The target is a response regulator receiver domain-containing protein from Burkholderiaceae, and this sequence may cover just one domain of it: MDPFAPAPKVTVWRMPRPASLQNHLLMIADDDQLACQSAAQVLRLAGFEVLTAYSGQEALRLARAAQPAVAILDLSMRIGNGWDTATTLRDEAQEMLLIAHTGFSTHSEWQRAESCGFDAYFVKPCDHDRLIGLIREFLGSCPRANSD

Its site combines a strand (Val10 to Val12), the flanking loops (including Pro8, Lys9, Trp13 to Met15 and Arg17) and helical surfaces bearing Trp110, Glu114, Arg130, Gly133, Leu134 and Glu137.

The binder is a 126-residue nanobody, numbered sequentially rather than by an antibody scheme, that meets the site mostly through CDR3. Its starting sequence is: QVQLQESGGGLVAAGGSLRLSCAASGNSISDKTMGWYRQAPGKERELVASINSDGNTGYADSVKGRFTISRDNAKNTVYLAMASLKPEDTAVYYCAAGWNFDWYPLGGKPSAYQYWGQGTQVTVSS

Predicted complex (target, then binder):
């Protein structure tokens, strides 16, 4: 397989199927603060509650504290190594929907993201409609805890 | 929530043709990637064909040129037209729906599809 061939624009490897969700919180992590805030605002306008992180270390702290249902991580973060952050997030939150949103557009980076445990992979620029739709599908397919 | 029901399977002589249908209910498939998988006894389920929401298709090498996947979003239905059938095509054929992803080599793993039909048997006699 040619490691430099383009990755697909949107990939879904799997959809986690937790028995219940404790919350519908989203986290978005990107060390470009303006890009992160802009993406968060798109998601908030779509009706989501969104936490922002501007480094891998901050993303890990927030994930541990808030246990978001969905995390969207920019793998091209230069500070904090996005790949190590992704591996740790997956290890610590097996049922979280973990989404890569990245400028990395080659097949080799795409394969690496699958190996790190990402559920889905979105190549920048973001197809926001498909991203929002995926998140809604995930959140809507799982019952909320504490009512049953 | 999408419920999928396959139909159109049966017994056919080698060289013959069949058209499978997958009727969806509960929600629209217009924003879904749809796939046909098959499973022969004792074998793993394998991708046959897929079609994303934009109409882009992918096929397993073993069926290229013989099978055609299509979708009719107005009827909420996906089809698999099968021609030049061989005994090796004998299997249970499953329709599957997943969130709107792009097809790429390996056509998305079964784990990418959230909704599955119960299957329809296709038997090709020699």
């Amino acid at each position: 397989m040619d490691p430099f061939a383009p990755a697909p624009k949107v990939t879904v490897w799997r959809m986690p199927r937790p028995a219940s969700l404790q919350n519908h919180l989203l986290m978005i992590a990107d060390d470009d603060q303006l890009a992160c805030q802009s993406a968060a605002q798109v998601l908030r306008l779509a009706g989501f509650e969104v936490l922002t992180a501007y480094s891998g270390q901050e993303a890990l702290r927030l994930a541990r504290a808030a246990q978001p249902a969905v995390a969207i991580l920019d793998l091209s973060m230069r500070i904090g190594n996005g790949w190590d952050t992704a591996t740790t997030l997956r290890d610590e939150a097996q049922e979280m929907l973990l989404i890569a949103h990245t400028g990395f557009s080659t097949h080799s980076e795409w394969q690496r993201a699958e190996s790190c445990g990402f559920d889905a992979y979105f190549v920048k620029p973001c197809d926001h409609d498909r991203l929002i739709g995926l998140i809604r599908e995930f959140l809507g397919s799982c019952p909320r805890a504490n009512s049953d | 929530q999408v419920q999928l029901q396959e139909s159109g399977g049966g017994l056919v002589a080698a060289g013959g043709s069949l058209r499978l249908s997958c009727a969806a209910s509960g929600n629209s498939i217009s924003d879904k990637t749809m796939g046909w998988y098959r499973q022969a006894p004792g074998k793993e389920r394998e991708l046959v064909a897929s079609i994303n929401s934009d109409g882009n298709t992918g096929y397993a090498d073993s069926v290229k040129g013989r099978f055609t996947i299509s979708r009719d979003n107005a009827k909420n239905t996906v089809y698999l037209a099968m021609a030049s059938l061989k005994p090796e095509d004998t299997a249970v054929y499953y329709c599957a729906a997943g969130w709107n992803f792009d097809w790429y080599p390996l056509g998305g793993k079964p784990s990418a599809y959230q909704y599955w039909g119960q299957g329809t048997q296709v038997t090709v006699s020699s």

All structures and changes in binding here come from computation, not measurement. Each variant is built on the current lead, the best design so far.

With Tyr104 to Lys in CDR3, binding is expected to fall sharply relative to the starting design. The tyrosine rests against the target's Pro8 and Trp110, whereas the lysine variant cannot be placed reliably. A flexible, charged chain is probably a poor substitute for an aromatic face beside those rings.

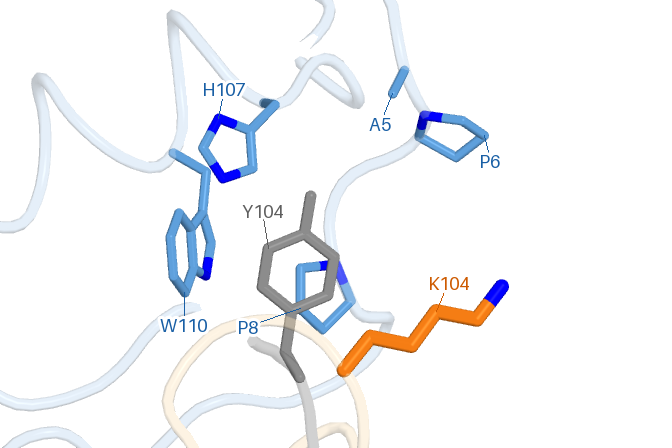
Tyr104 to Lys, with the old side chain gray, the new one orange and target residues, including Pro8 and Trp110, blue. Each close-up shows one of several predicted models, with close polar atoms joined by dashes; only those that persist from model to model count as bonds in the text.

Phe101 to Val, also in CDR3, yields a binder predicted to grip far less firmly than the current lead. The phenylalanine lies against Val12 of the target strand; with valine, no dependable binding mode emerges. Valine is hydrophobic too, so reach or shape seems to matter here.

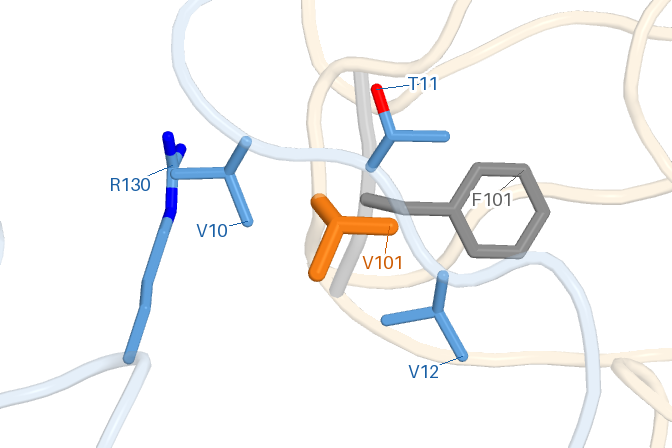
Phe101 to Val, near target Val10, Thr11, Val12 and Arg130.

Lys32 to Arg versus the current lead: the predicted advantage goes to the variant, which is carried forward. Both side chains form a salt bridge from CDR1 to the target's Glu137. Arginine's broad guanidinium group may meet the carboxylate more favorably, though the contacts alone do not explain the gain.

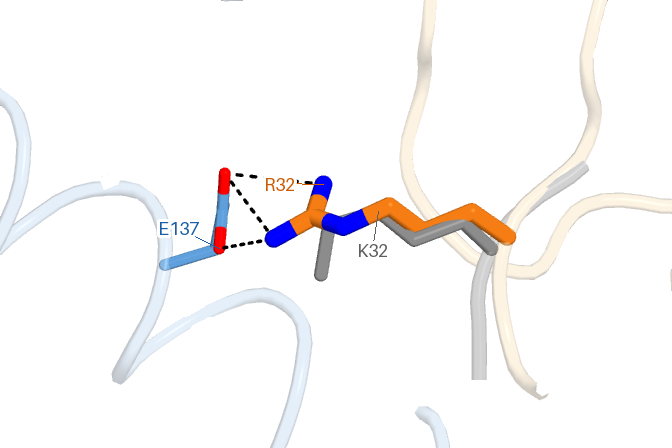
Lys32 to Arg, beside target Glu137.

Carrying Arg32 to Lys and Phe101 to Leu, the modelled complex appears much less stable than the current lead. In the lead, Arg32 pairs with target Glu137 and Phe101 touches target Thr11 and Val12; the variant has no trustworthy placement. Undoing the arginine presumably costs something, but this pair cannot show how much the leucine adds.

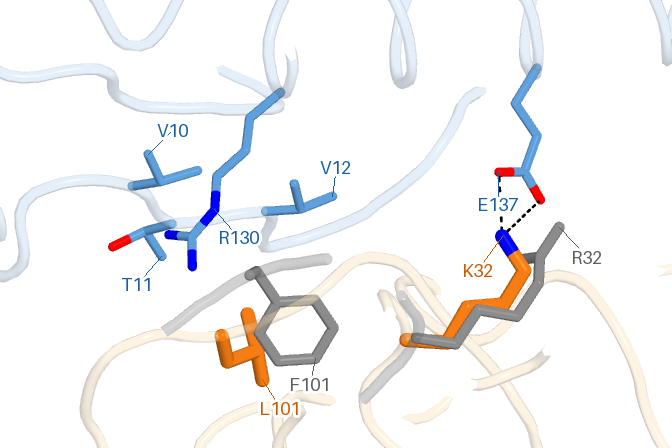
Arg32 to Lys and Phe101 to Leu, with target Thr11, Val12 and Glu137.

Once Ala112 to Trp is introduced in CDR3, binding is expected to drop far below the current lead's. Alanine sits against target Val12 while its backbone hydrogen-bonds to that of target Trp13. The variant cannot be positioned with confidence, plausibly because an indole has no room where the chains run so close.

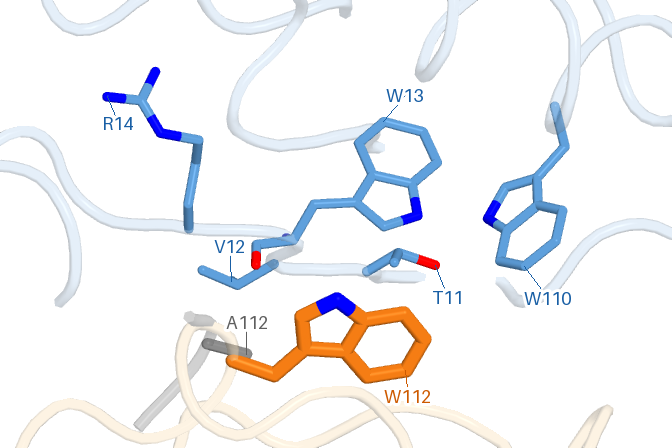
Ala112 to Trp, near target Val12, Trp13, Arg14 and Trp110.

Phe101 to Asn gives a binder predicted to hold the target less firmly than the current lead. Asparagine keeps the ring's contacts with target Thr11 and Val12 and adds a hydrogen bond to the Val12 backbone. Elsewhere, binder Trp99 gains contact with Val12 but loses its hydrogen bond to the target's Arg130 backbone, and binder Ser111 loses its bond to the target's Trp13 backbone. The new polar contact may be why asparagine fares better than valine without matching phenylalanine.

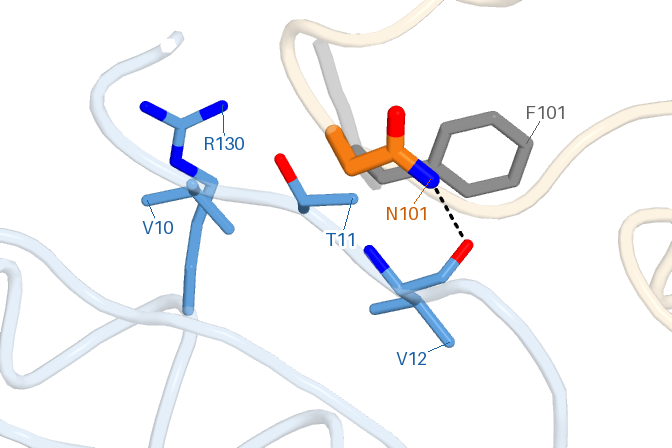
Phe101 to Asn, with target Val10, Thr11, Val12 and Arg130.

Ser111 to Asn, in CDR3, against the current lead: roughly a tie in predicted binding, so serine stays. Both residues touch target Arg14 and share a backbone hydrogen bond with target Met15. Serine's bond to the target's Trp13 backbone disappears, while the backbone of binder Asn100 gains one to target Arg130. Either these offset each other or the serine's bond is worth little.

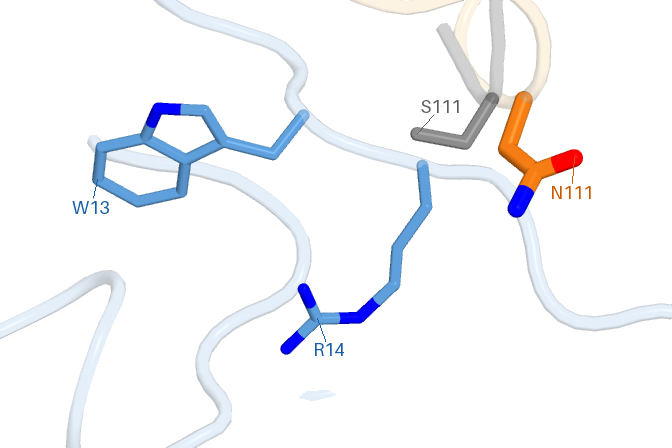
Ser111 to Asn, beside target Trp13 and Arg14.

With Ser111 to Gly, the computed complex appears more stable than the current lead, and glycine is kept. It gives up the hydrogen bond to target Trp13 and the contact with Arg14, retaining just the backbone bond to Met15. Lost contacts do not explain a gain; perhaps glycine's conformational freedom lets the loop settle more comfortably.

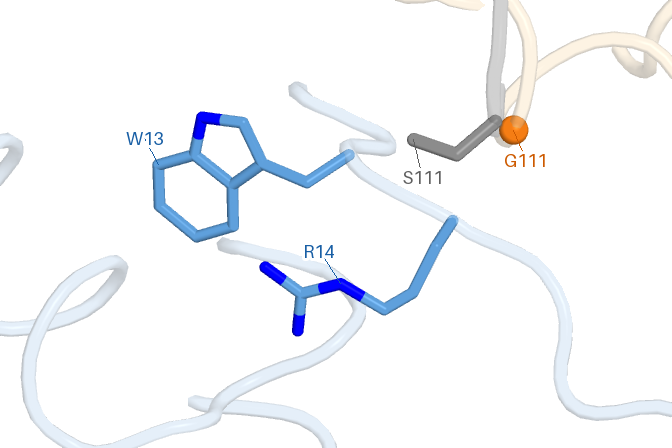
Ser111 to Gly, beside target Trp13 and Arg14.

When Trp99 to Arg and Phe101 to Met are combined in CDR3, binding is expected to decrease greatly relative to the current lead. Trp99 covers target Gly133 and Leu134 and hydrogen-bonds to the Arg130 backbone, while Phe101 now lies against target Val10 and Val12. The variant finds no reliable arrangement. A positive charge near Arg130 could be responsible, as could the loss of either ring.

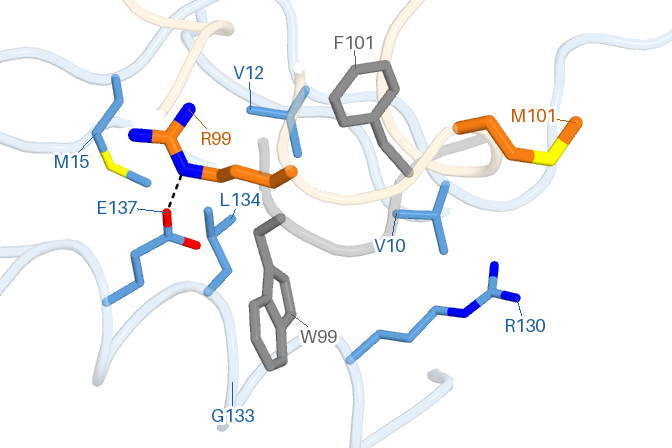
Trp99 to Arg and Phe101 to Met, with target Val10, Val12, Arg130, Gly133 and Leu134.

Trp99 to Val with Leu106 to Gly yields a binder predicted to grip far more firmly than the current lead, and both substitutions are carried forward. Valine keeps contact with target Leu134 and touches Glu137, dropping the tryptophan's contacts with Gly133 and Arg130. Position 106, also in CDR3, has no persistent target contact before or after. A compact side chain may suit the helix better, or glycine may relax the loop; their shares cannot be separated.

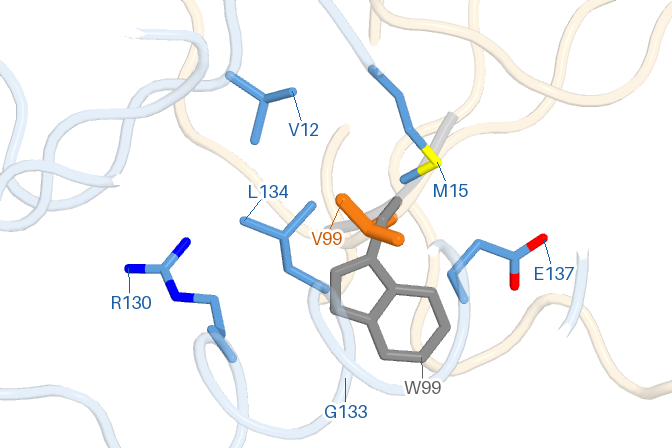
Trp99 to Val, near target Arg130, Gly133, Leu134 and Glu137.

Phe101 to Ser plus Lys109 to Pro versus the current lead: a large predicted advantage to the lead. The substitutions remove the ring that meets target Val10 and Val12 and the CDR3 charge that pairs with target Glu114, and the variant's placement is uncertain. Proline may also distort the loop, but neither change can be blamed alone.

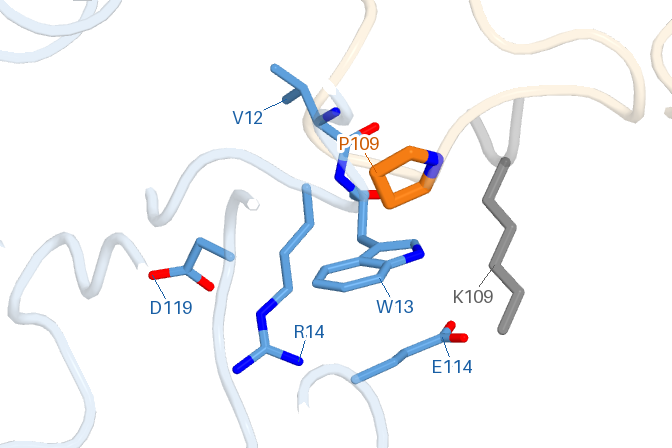
Lys109 to Pro, with the variant laid onto the earlier design's pose near target Trp13, Arg14 and Glu114.

Bearing Arg32 to Tyr and Phe101 to Leu, the modelled complex looks far less stable than the current lead. Tyrosine cannot reproduce arginine's salt bridge with target Glu137, and leucine lacks the flat ring that rests on target Val10 and Val12. Either could matter, and no convincing bound structure emerges to show new contacts.

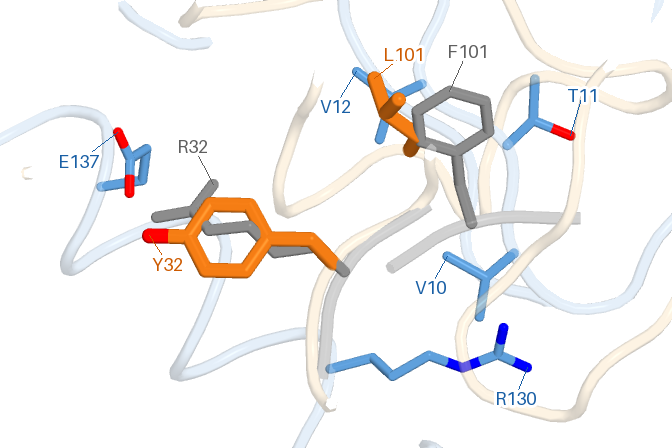
Arg32 to Tyr and Phe101 to Leu, with the variant laid onto the earlier design's pose near target Val10, Val12 and Glu137.

After Asp102 to Met in CDR3, binding is expected to be much weaker than in the current lead. The aspartate hydrogen-bonds to the backbone of target Lys9 and Val10 and forms a salt bridge with Arg130, while its own backbone pairs with that of Val10. Methionine offers neither the charge nor comparable acceptors, which likely explains why the variant has no well-defined position on the target.

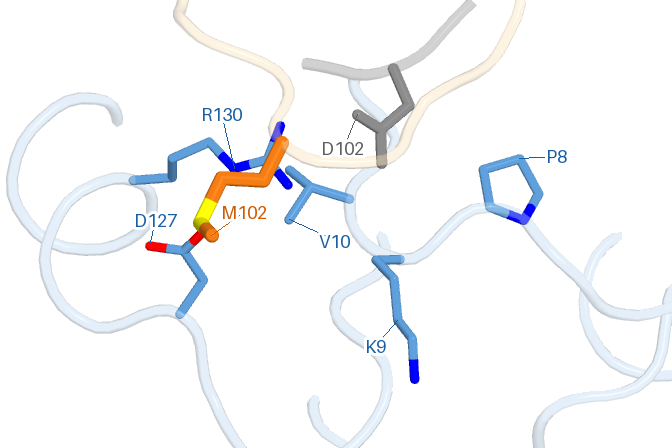
Asp102 to Met, with the variant laid onto the earlier design's pose near target Lys9, Val10 and Arg130.

Phe101 to Leu on its own produces a binder with a far weaker predicted grip than the current lead. Phenylalanine contacts target Val10 and Val12, while the leucine variant cannot be seated reliably. Leucine is thus enough for a large loss even with Arg32 intact, suggesting that the strand favors the ring's shape over hydrophobicity in general.

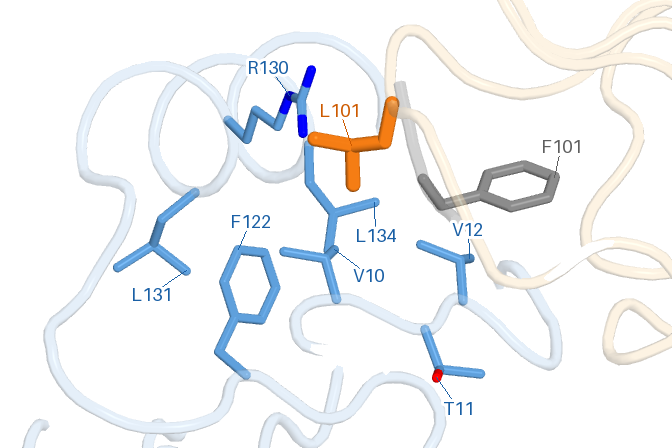
Phe101 to Leu, among target Val10, Val12, Phe122, Leu131 and Leu134.

Tyr104 to Asp with Tyr115 to Met, set against the current lead: predicted binding strongly favors the lead. Tyr104 lies against target Thr11 and Trp110, whereas aspartate only grazes Pro8. Tyr115, also in CDR3, rests against target Glu137 and hydrogen-bonds to it, whereas methionine makes no lasting contact. The binder also shifts on the target, and the loss of either tyrosine could contribute.

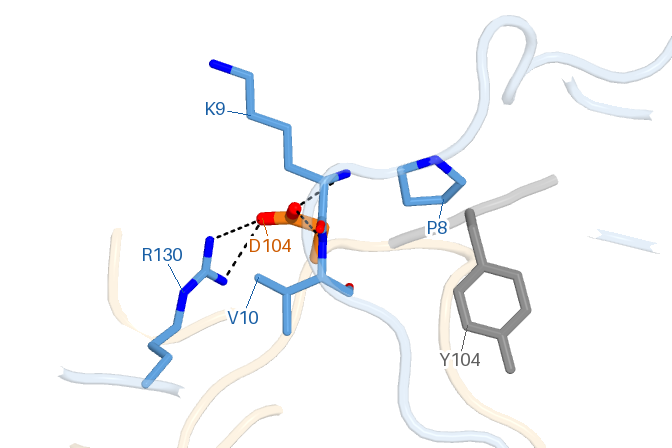
Tyr104 to Asp, with the old binder laid onto the new pose near target Pro8, Lys9, Val10 and Arg130.

The best design overall carries Lys32 to Arg, Trp99 to Val, Leu106 to Gly and Ser111 to Gly. It is predicted to bind far better than the starting design, with a confidently modelled interface. Its sequence is: QVQLQESGGGLVAAGGSLRLSCAASGNSISDRTMGWYRQAPGKERELVASINSDGNTGYADSVKGRFTISRDNAKNTVYLAMASLKPEDTAVYYCAAGVNFDWYPGGGKPGAYQYWGQGTQVTVSS

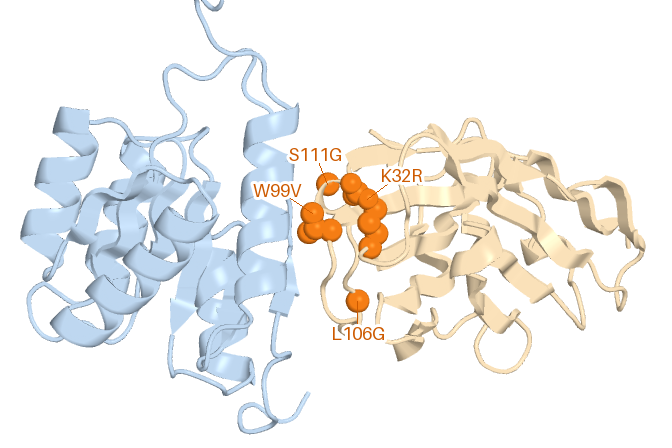
The whole final complex, with the target pale blue, the binder pale orange and side chains that differ from the start as orange spheres.

The predictions favor a binder whose CDR3 follows the target strand and its flanking loops. At the center, binder Phe101 sets an aromatic ring against target Val10 and Val12, and binder Asp102 links the target's backbone to its Arg130. The binder does best with tyrosine at 104 beside target Trp110, and with small residues, Gly111 and Ala112, where the backbones approach.

On the helices, target Glu137 is met by binder Arg32, preferred over lysine, and by Tyr115, while target Glu114 pairs with binder Lys109. Tyr115 and Lys109 are never changed alone, so their value is inferred mainly from contacts. Likewise, the binder's compact Val99 near target Leu134 and its flexible Gly106 are supported only as a pair.

The predictions argue against valine, leucine or asparagine at binder position 101, methionine in place of the carboxylate at 102, lysine and possibly any charge at 104, and a bulky ring at 112. Nor do they simply reward more contacts: at 111, they prefer the residue with no side chain to offer.